# Shaping a minibinder against a Yersinia TetR-family protein

The target is a bacterial regulatory protein of the TetR family, from Yersinia. Its site is mostly helical, mixing hydrophobic patches with charged side chains.

All structures and outcomes here are computational: they are predicted by a model, not measured in an experiment.

Target sequence: MTKARAIGRPSRGTKALSKTEVLNVALELLDENGEQKVSFRLIAQRLGVTAMAVAHHVGSRSSMFKQLASEIFADMGEPPAGETPSERLHFLLGRYCDVVLAHPNLVRYIFSDPTLFPEQLAKLTELIRSNIAALTVNEQPDMLLNIIVDYTHGFALSVTAGEYDAESQRCSYRQGLDWIIRRIPAPQD

Starting minibinder: DEIEIAFFQFRFSMNKLKKEFKVLLSLFDDDDDDEVFDHLQRFFDYQFNYYFEHFIDFIIILAKEE

Predicted structure:
């Protein structure tokens, strides 16, 4: 039996294996097959390394998903563009929607386990809440926040179901979001 | 125990979605297009089905442990 792959071949660990590369492969597997098909064994196979090397870079499976979520949502806490609260809401939710469209399986998984929630999503929530509060005389902006969030996640699930292509779904999502925002009660004179 | 928690979480999520959709319905007026209503309802239905499917999958896993 020849061992050509073991002798005379450069170690993969000398150049390529980084936490970022492990997280990227984990994300690819998640996007392709869902969280149940993301394991250190499968990541290691795709990278040509051992499962121990994967674990060395990311720790536990839970820690890996926490790090992945933090990386993917890294920009969600950044200040929105827009001169009005309505413009800022469209920016915030459009940016969030783009991540949801790109990685619907990740979004689905992190909402099944609150310990995976990244700080950047908490910041996004506060940015959305503050801009809703600026648009309305309503003393309870959390109901409108919850409506918009659940609407957005329903959109993500529709993409996973494969009923519409992503472009058609984005257009549909933006139309519904615009309708909701226009109906938020304005401050009275 | 675990089944009771799963039932509570499912009921809580369903009641939350129903309340949210009722508020959405209160924002409609006679001039609104039926397509907007159908569109909003469709995405809320996906969210409802997610909670239901997640609950059913959890119950199936518990049944297999028996």

The 66-residue binder meets the site with two helices. Every residue numbered above 100 belongs to the target, and the rest to the binder. Each mutant is made from, and compared with, the best design so far: the parent sequence.

## L27→M/H39→K

In helix 1, L27 touches W179 and R183; in helix 2, H39 hydrogen-bonds to Y151 and S172. What do more flexible side chains do?

Result: The mutant scores far below the parent sequence, with no reliable placement on the target. Lysine may be unable to reproduce histidine's hydrogen bonds.

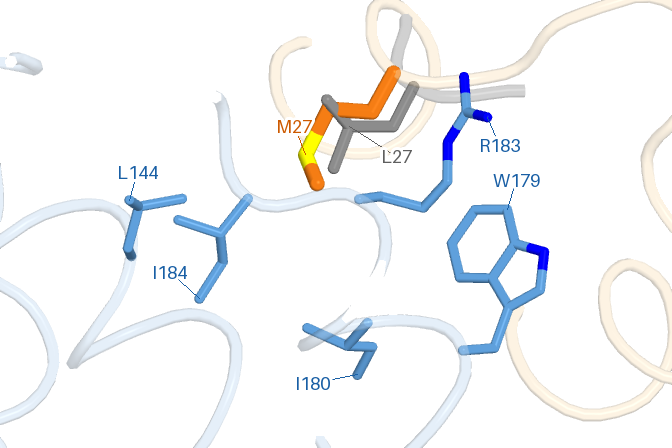
L27→M (old side chain gray, new orange) beside target W179 and R183 (blue). Throughout, dashed lines are the polar contacts of just the one model drawn; the text follows the consensus of the predictions, so the two can differ.

## D29→L/F43→Y/Y46→H

D29 pairs with R183, while helix 2's F43 and Y46 cover the surface around G154. How does removing the charge and changing both rings fare?

Result: The calculation strongly disfavors it. No dependable complex emerges to show why.

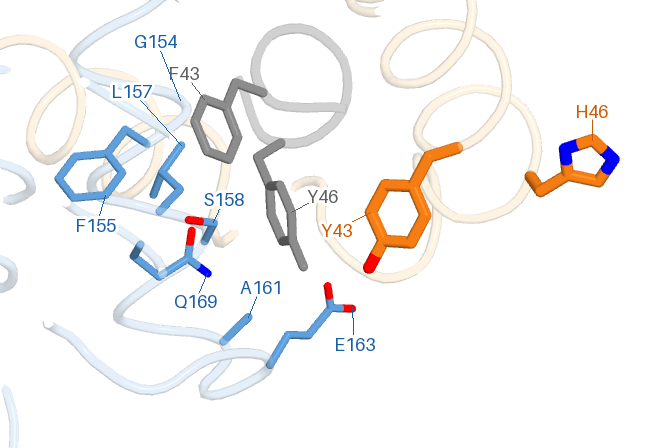
F43→Y/Y46→H, overlaid on the parent's pose, near target G154, F155 and S158.

## F28→Q/D32→R/L40→K

F28 touches W179, loop residue D32 pairs with R183, and helix 2's L40 lies against Y151, W179 and I180. What follows from added positive charge?

Result: The score falls steeply, and the binder's position is uncertain. Lysine probably suits the hydrophobic patch poorly, and arginine may repel R183.

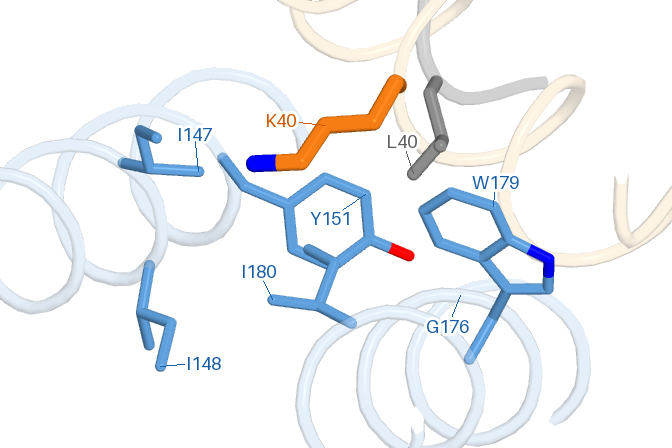
L40→K, overlaid on the parent's pose, among target Y151, W179 and I180.

## K16→L/Y46→Q

Helix 1's K16 forms a salt bridge with D150; Y46 touches L157 and hydrogen-bonds to E163. How do leucine and glutamine compare?

Result: The pair is heavily disfavored. Without a trustworthy structure, the cause stays open.

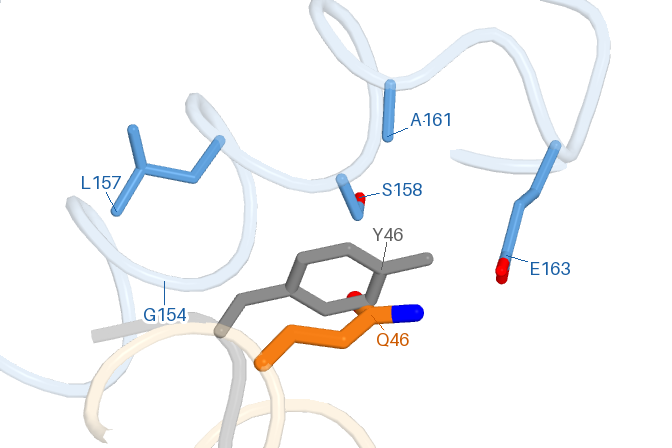
Y46→Q, overlaid on the parent's pose, near target L157 and E163.

## K16→H/R42→Y

K16 contacts N146 and D150, and helix 2's R42 rests on Y164. What if rings replace both charges?

Result: This mutant scores far lower, leaving no reliable contacts to explain the drop.

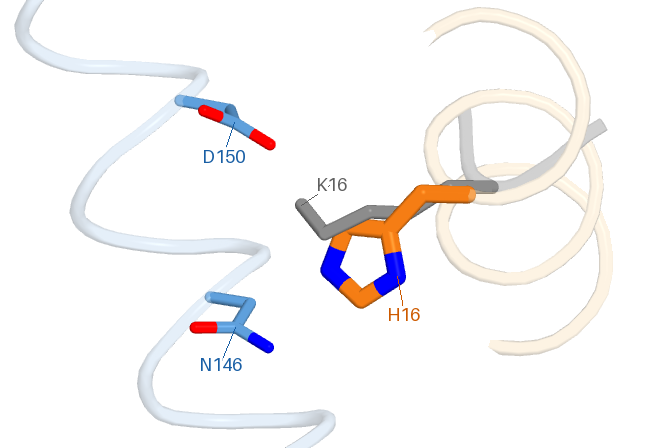
K16→H beside target N146 and D150.

## L17→T/E20→Q/L40→A

L17 and E20 touch D150, the glutamate despite its like charge, while L40 meets Y151 and W179. What does neutralizing E20 and shrinking both leucines do?

Result: It is strongly disfavored, and the binder's placement is unresolved. Lost hydrophobic packing may outweigh any relief from repulsion.

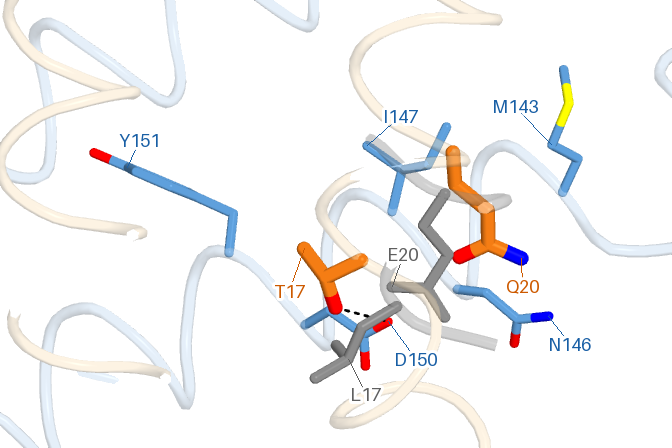
E20→Q/L17→T near target N146, I147 and D150.

## L27→M/V36→M/H54→L

L27 and V36 reach W179 from different helices; helix 2's H54 has no consistent target partner. How do two methionines and a leucine fare?

Result: The mutant scores above the parent sequence and replaces it. M27 retains its packing, M36 adds G176, and L54 stays free; Q47 gains packing, while D29 loses its salt bridge. Methionine's reach may help around W179, though no mutation is isolated.

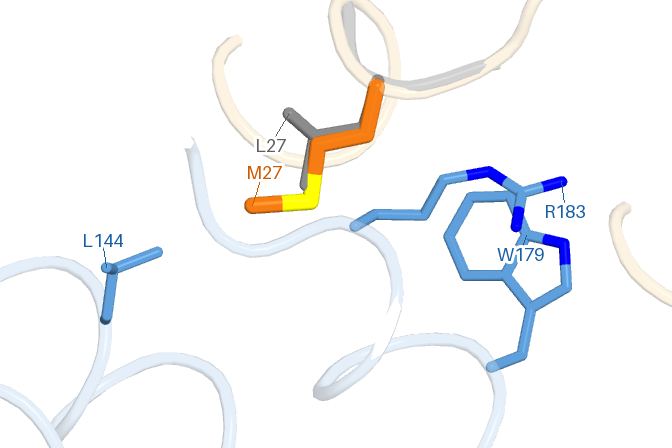
L27→M near target L144, W179 and R183.

## E20→Q/D32→F/Y46→W

E20 lies near D150, D32 bonds to W179 and R183, and Y46 touches L157. What comes of trading two acids away and adding aromatic bulk?

Result: The calculation places it far lower, with no settled binding mode. Losing D32's polar interactions may contribute.

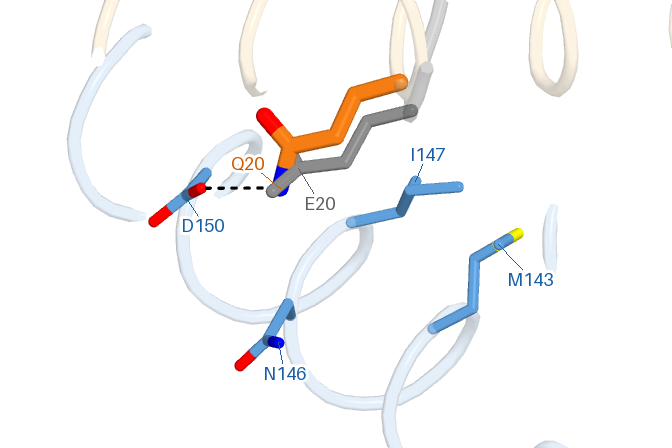
E20→Q beside target M143, I147 and D150.

## E20→R/F43→H/Y46→T

E20 faces acidic D150, F43 touches Y151 and F155, and Y46 covers G154, L157 and S158. How does a charge reversal with two smaller residues compare?

Result: It scores below the parent sequence. R20 gains a salt bridge to D150, but K16 loses its own. H43 keeps the same neighbors, and T46 leaves G154. Histidine may be too polar to replace phenylalanine here.

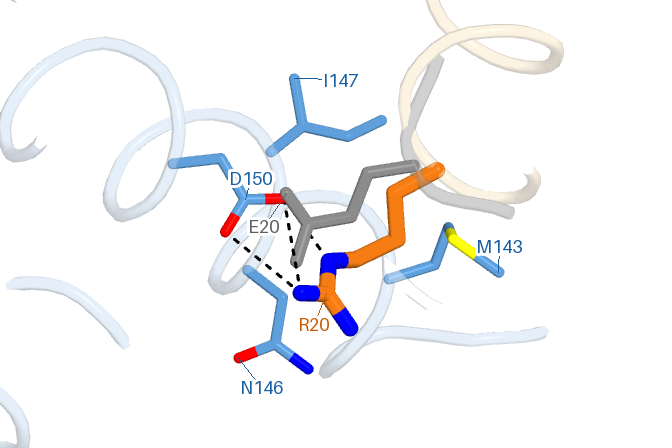
E20→R near target N146 and D150.

## F44→W/Y46→H

Helix 2's F44 touches I147, D150 and Y151, while Y46 spans G154, L157 and S158. What if one ring grows and the other shrinks?

Result: The calculation disfavors the exchange. W44 adds no partners, H46 retains only S158, and Q47 loses its hydrogen bond to D150. The bulkier tryptophan may disturb nearby Q47.

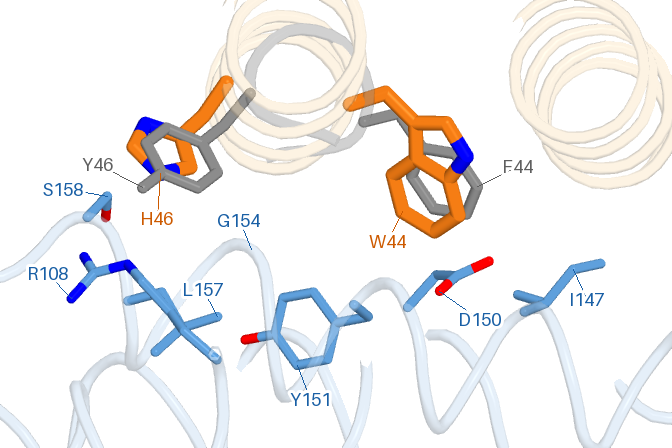
F44→W/Y46→H near target D150, Y151 and S158.

## L17→I/L40→H

L17 rests on D150, and L40 on Y151, W179 and I180. How do isoleucine and histidine serve?

Result: The mutant scores far lower and cannot be placed reliably. A polar ring probably fits poorly into L40's hydrophobic surroundings.

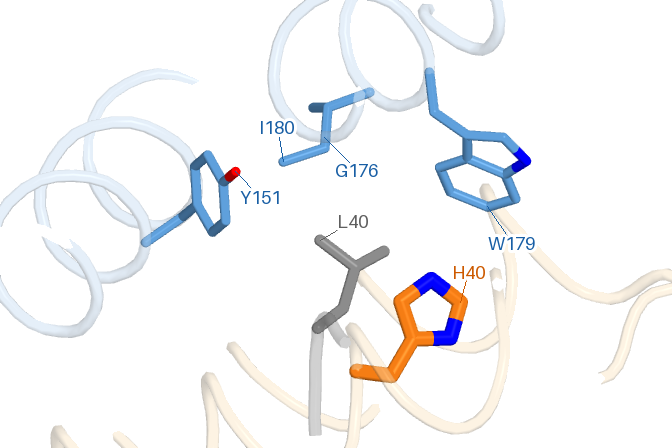
L40→H, overlaid on the parent's pose, among target Y151, W179 and I180.

## V23→I/F28→S

In helix 1, V23 touches M143 and I147, and F28 touches W179. What happens when the first grows and the second shrinks?

Result: The combination is strongly disfavored, with no credible complex. Crowding at 23 or polarity at 28 could be responsible.

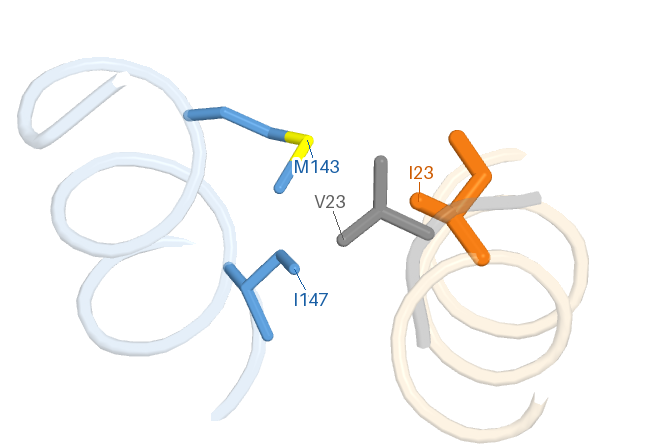
V23→I beside target M143 and I147.

## K16→Q/L17→E/D32→Y

K16 and L17 contact D150, while D32 engages W179 and R183. What does redistributing these charges do?

Result: The score drops sharply, and the arrangement is uncertain. E17 may be repelled by D150, and tyrosine cannot supply D32's salt bridge.

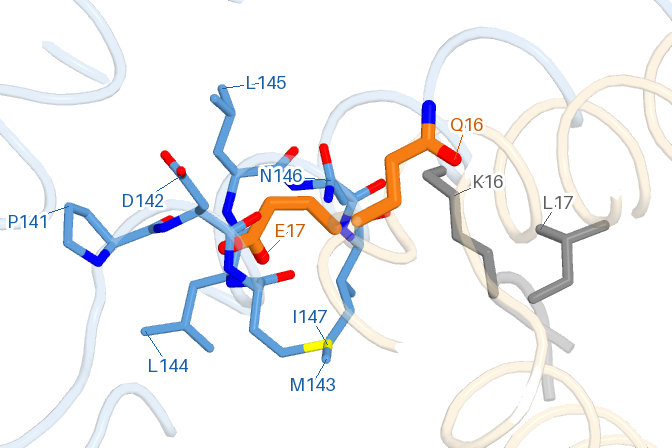
K16→Q/L17→E, overlaid on the parent's pose, near target M143 and N146.

## F28→A/D29→R

F28 leans on W179; neighboring D29 now has no lasting partner on the target. How do alanine and arginine fare?

Result: The calculation favors this mutant, which becomes the parent sequence. A28 only grazes W179, while L24 and F37 gain contact with it. R29 hydrogen-bonds to R182's backbone and touches R183 despite their like charges. The new bond or the repacking may account for the gain.

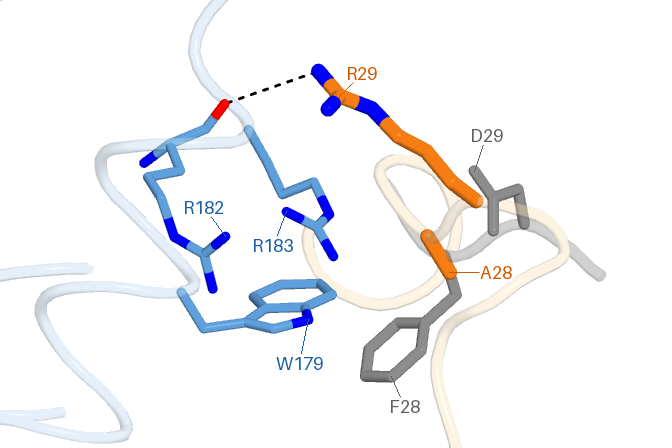
F28→A/D29→R near target W179, R182 and R183.

## K16→L/F43→Y/Y46→T

K16 pairs with D150, while F43 and Y46 share G154 and S158. What follows from removing a charge, extending one ring and dropping another?

Result: The mutant scores above the parent sequence and is carried forward. L16 makes no consistent contact, Y43 keeps Y151, G154 and F155, and T46 touches L157 and S158. F21 now reaches D150, suggesting a helpful repacking. Each mutation has appeared in a disfavored mutant, so context seems to matter.

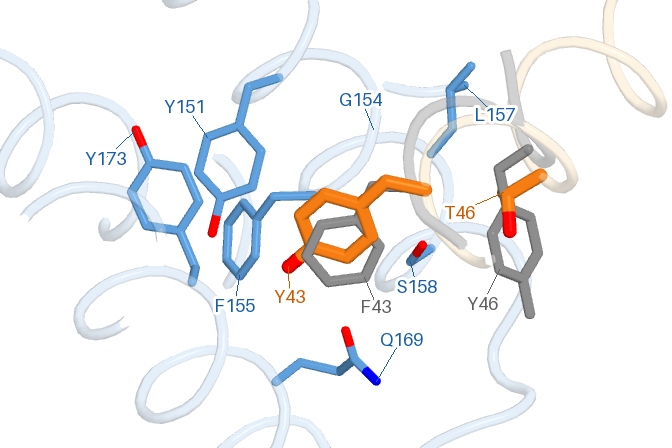
F43→Y/Y46→T near target Y151, F155 and L157.

## Y43→H/Q47→L/Y51→F

Along helix 2, Y43 touches F155, Q47 hydrogen-bonds to D150's backbone, and Y51 bonds to H153. How does rearranging their polar groups fare?

Result: It scores far below the parent sequence. H43 gains hydrogen bonds to F155's backbone and S158, but L47 merely packs against D150 and H153, and F51 disengages. The lost bonds may matter more than the new ones.

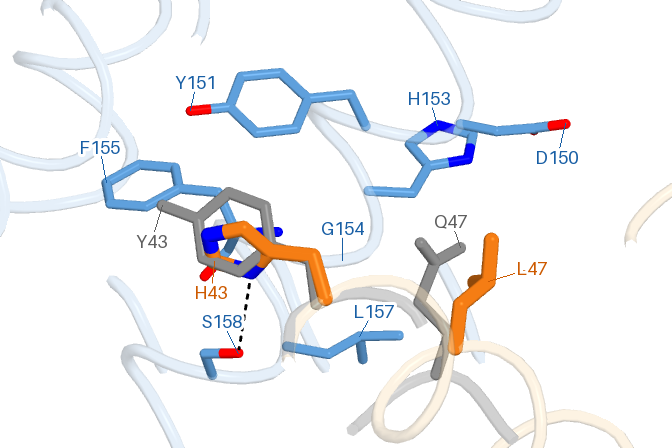
Y43→H/Q47→L near target D150, H153 and F155.

## L17→Y/Y43→N/Y51→F

L17 touches D150, Y43 covers Y151, G154 and F155, and Y51 bonds to H153. What if one tyrosine arrives and two leave?

Result: This is heavily disfavored, with no dependable placement. Losing Y43's ring or Y51's hydroxyl is a plausible cause.

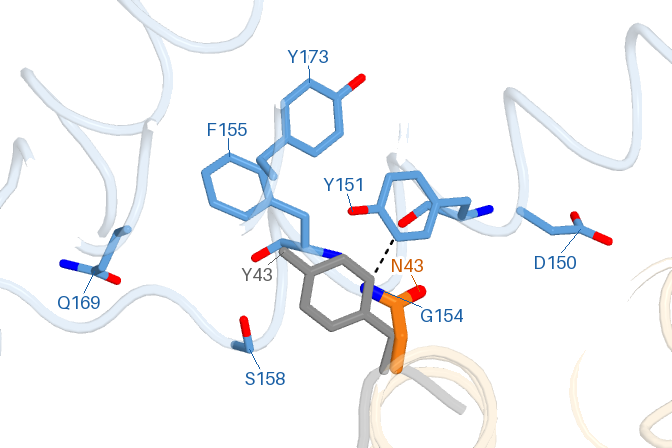
Y43→N beside target Y151, G154 and F155.

## F21→W/Y43→H/L54→A

Helix 1's F21 touches D150, Y43 lies over G154, and L54 now reaches S112. How does one larger residue with two smaller ones compare?

Result: The mutant scores far lower. W21 adds a hydrogen bond to D150 and H43 keeps its neighbors, but A54 loses S112. Reduced hydrophobic surface on helix 2 may be the cost.

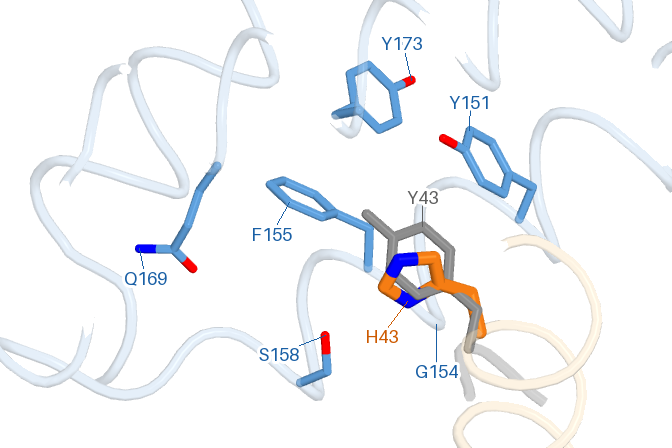
Y43→H near target Y151, G154 and F155.

## What this target wants

The best design carries K16→L/L27→M/F28→A/D29→R/V36→M/F43→Y/Y46→T/H54→L. It scores far above the start, and its interface is predicted with confidence.

Final sequence: DEIEIAFFQFRFSMNLLKKEFKVLLSMARDDDDDEMFDHLQRYFDTQFNYYFELFIDFIIILAKEE

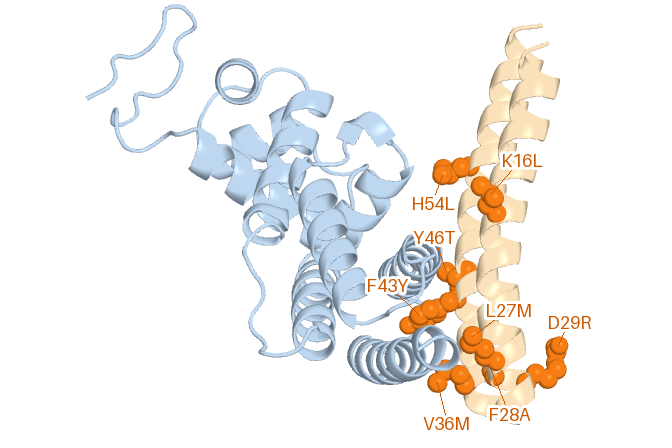
The final complex, with the target pale blue, the binder pale orange and mutated side chains as orange spheres.

The predictions favor hydrophobic binder residues around target W179 (M27, M36, L40) and I147 (V23, L24), with phenylalanine or tyrosine at 43 over target G154, whose missing side chain leaves room for a ring. Hydrogen bonds come from H39, Q47, Y50 and Y51, and D31 pairs with target R183. Positions 28 and 46 can be small in some combinations.

Because the mutations come in groups, single-position lessons remain inferences. The predictions argue against small or polar residues at 40, histidine or asparagine at 43, replacing the acid at 32, and disturbing the hydrogen bonds at 39, 47 and 51.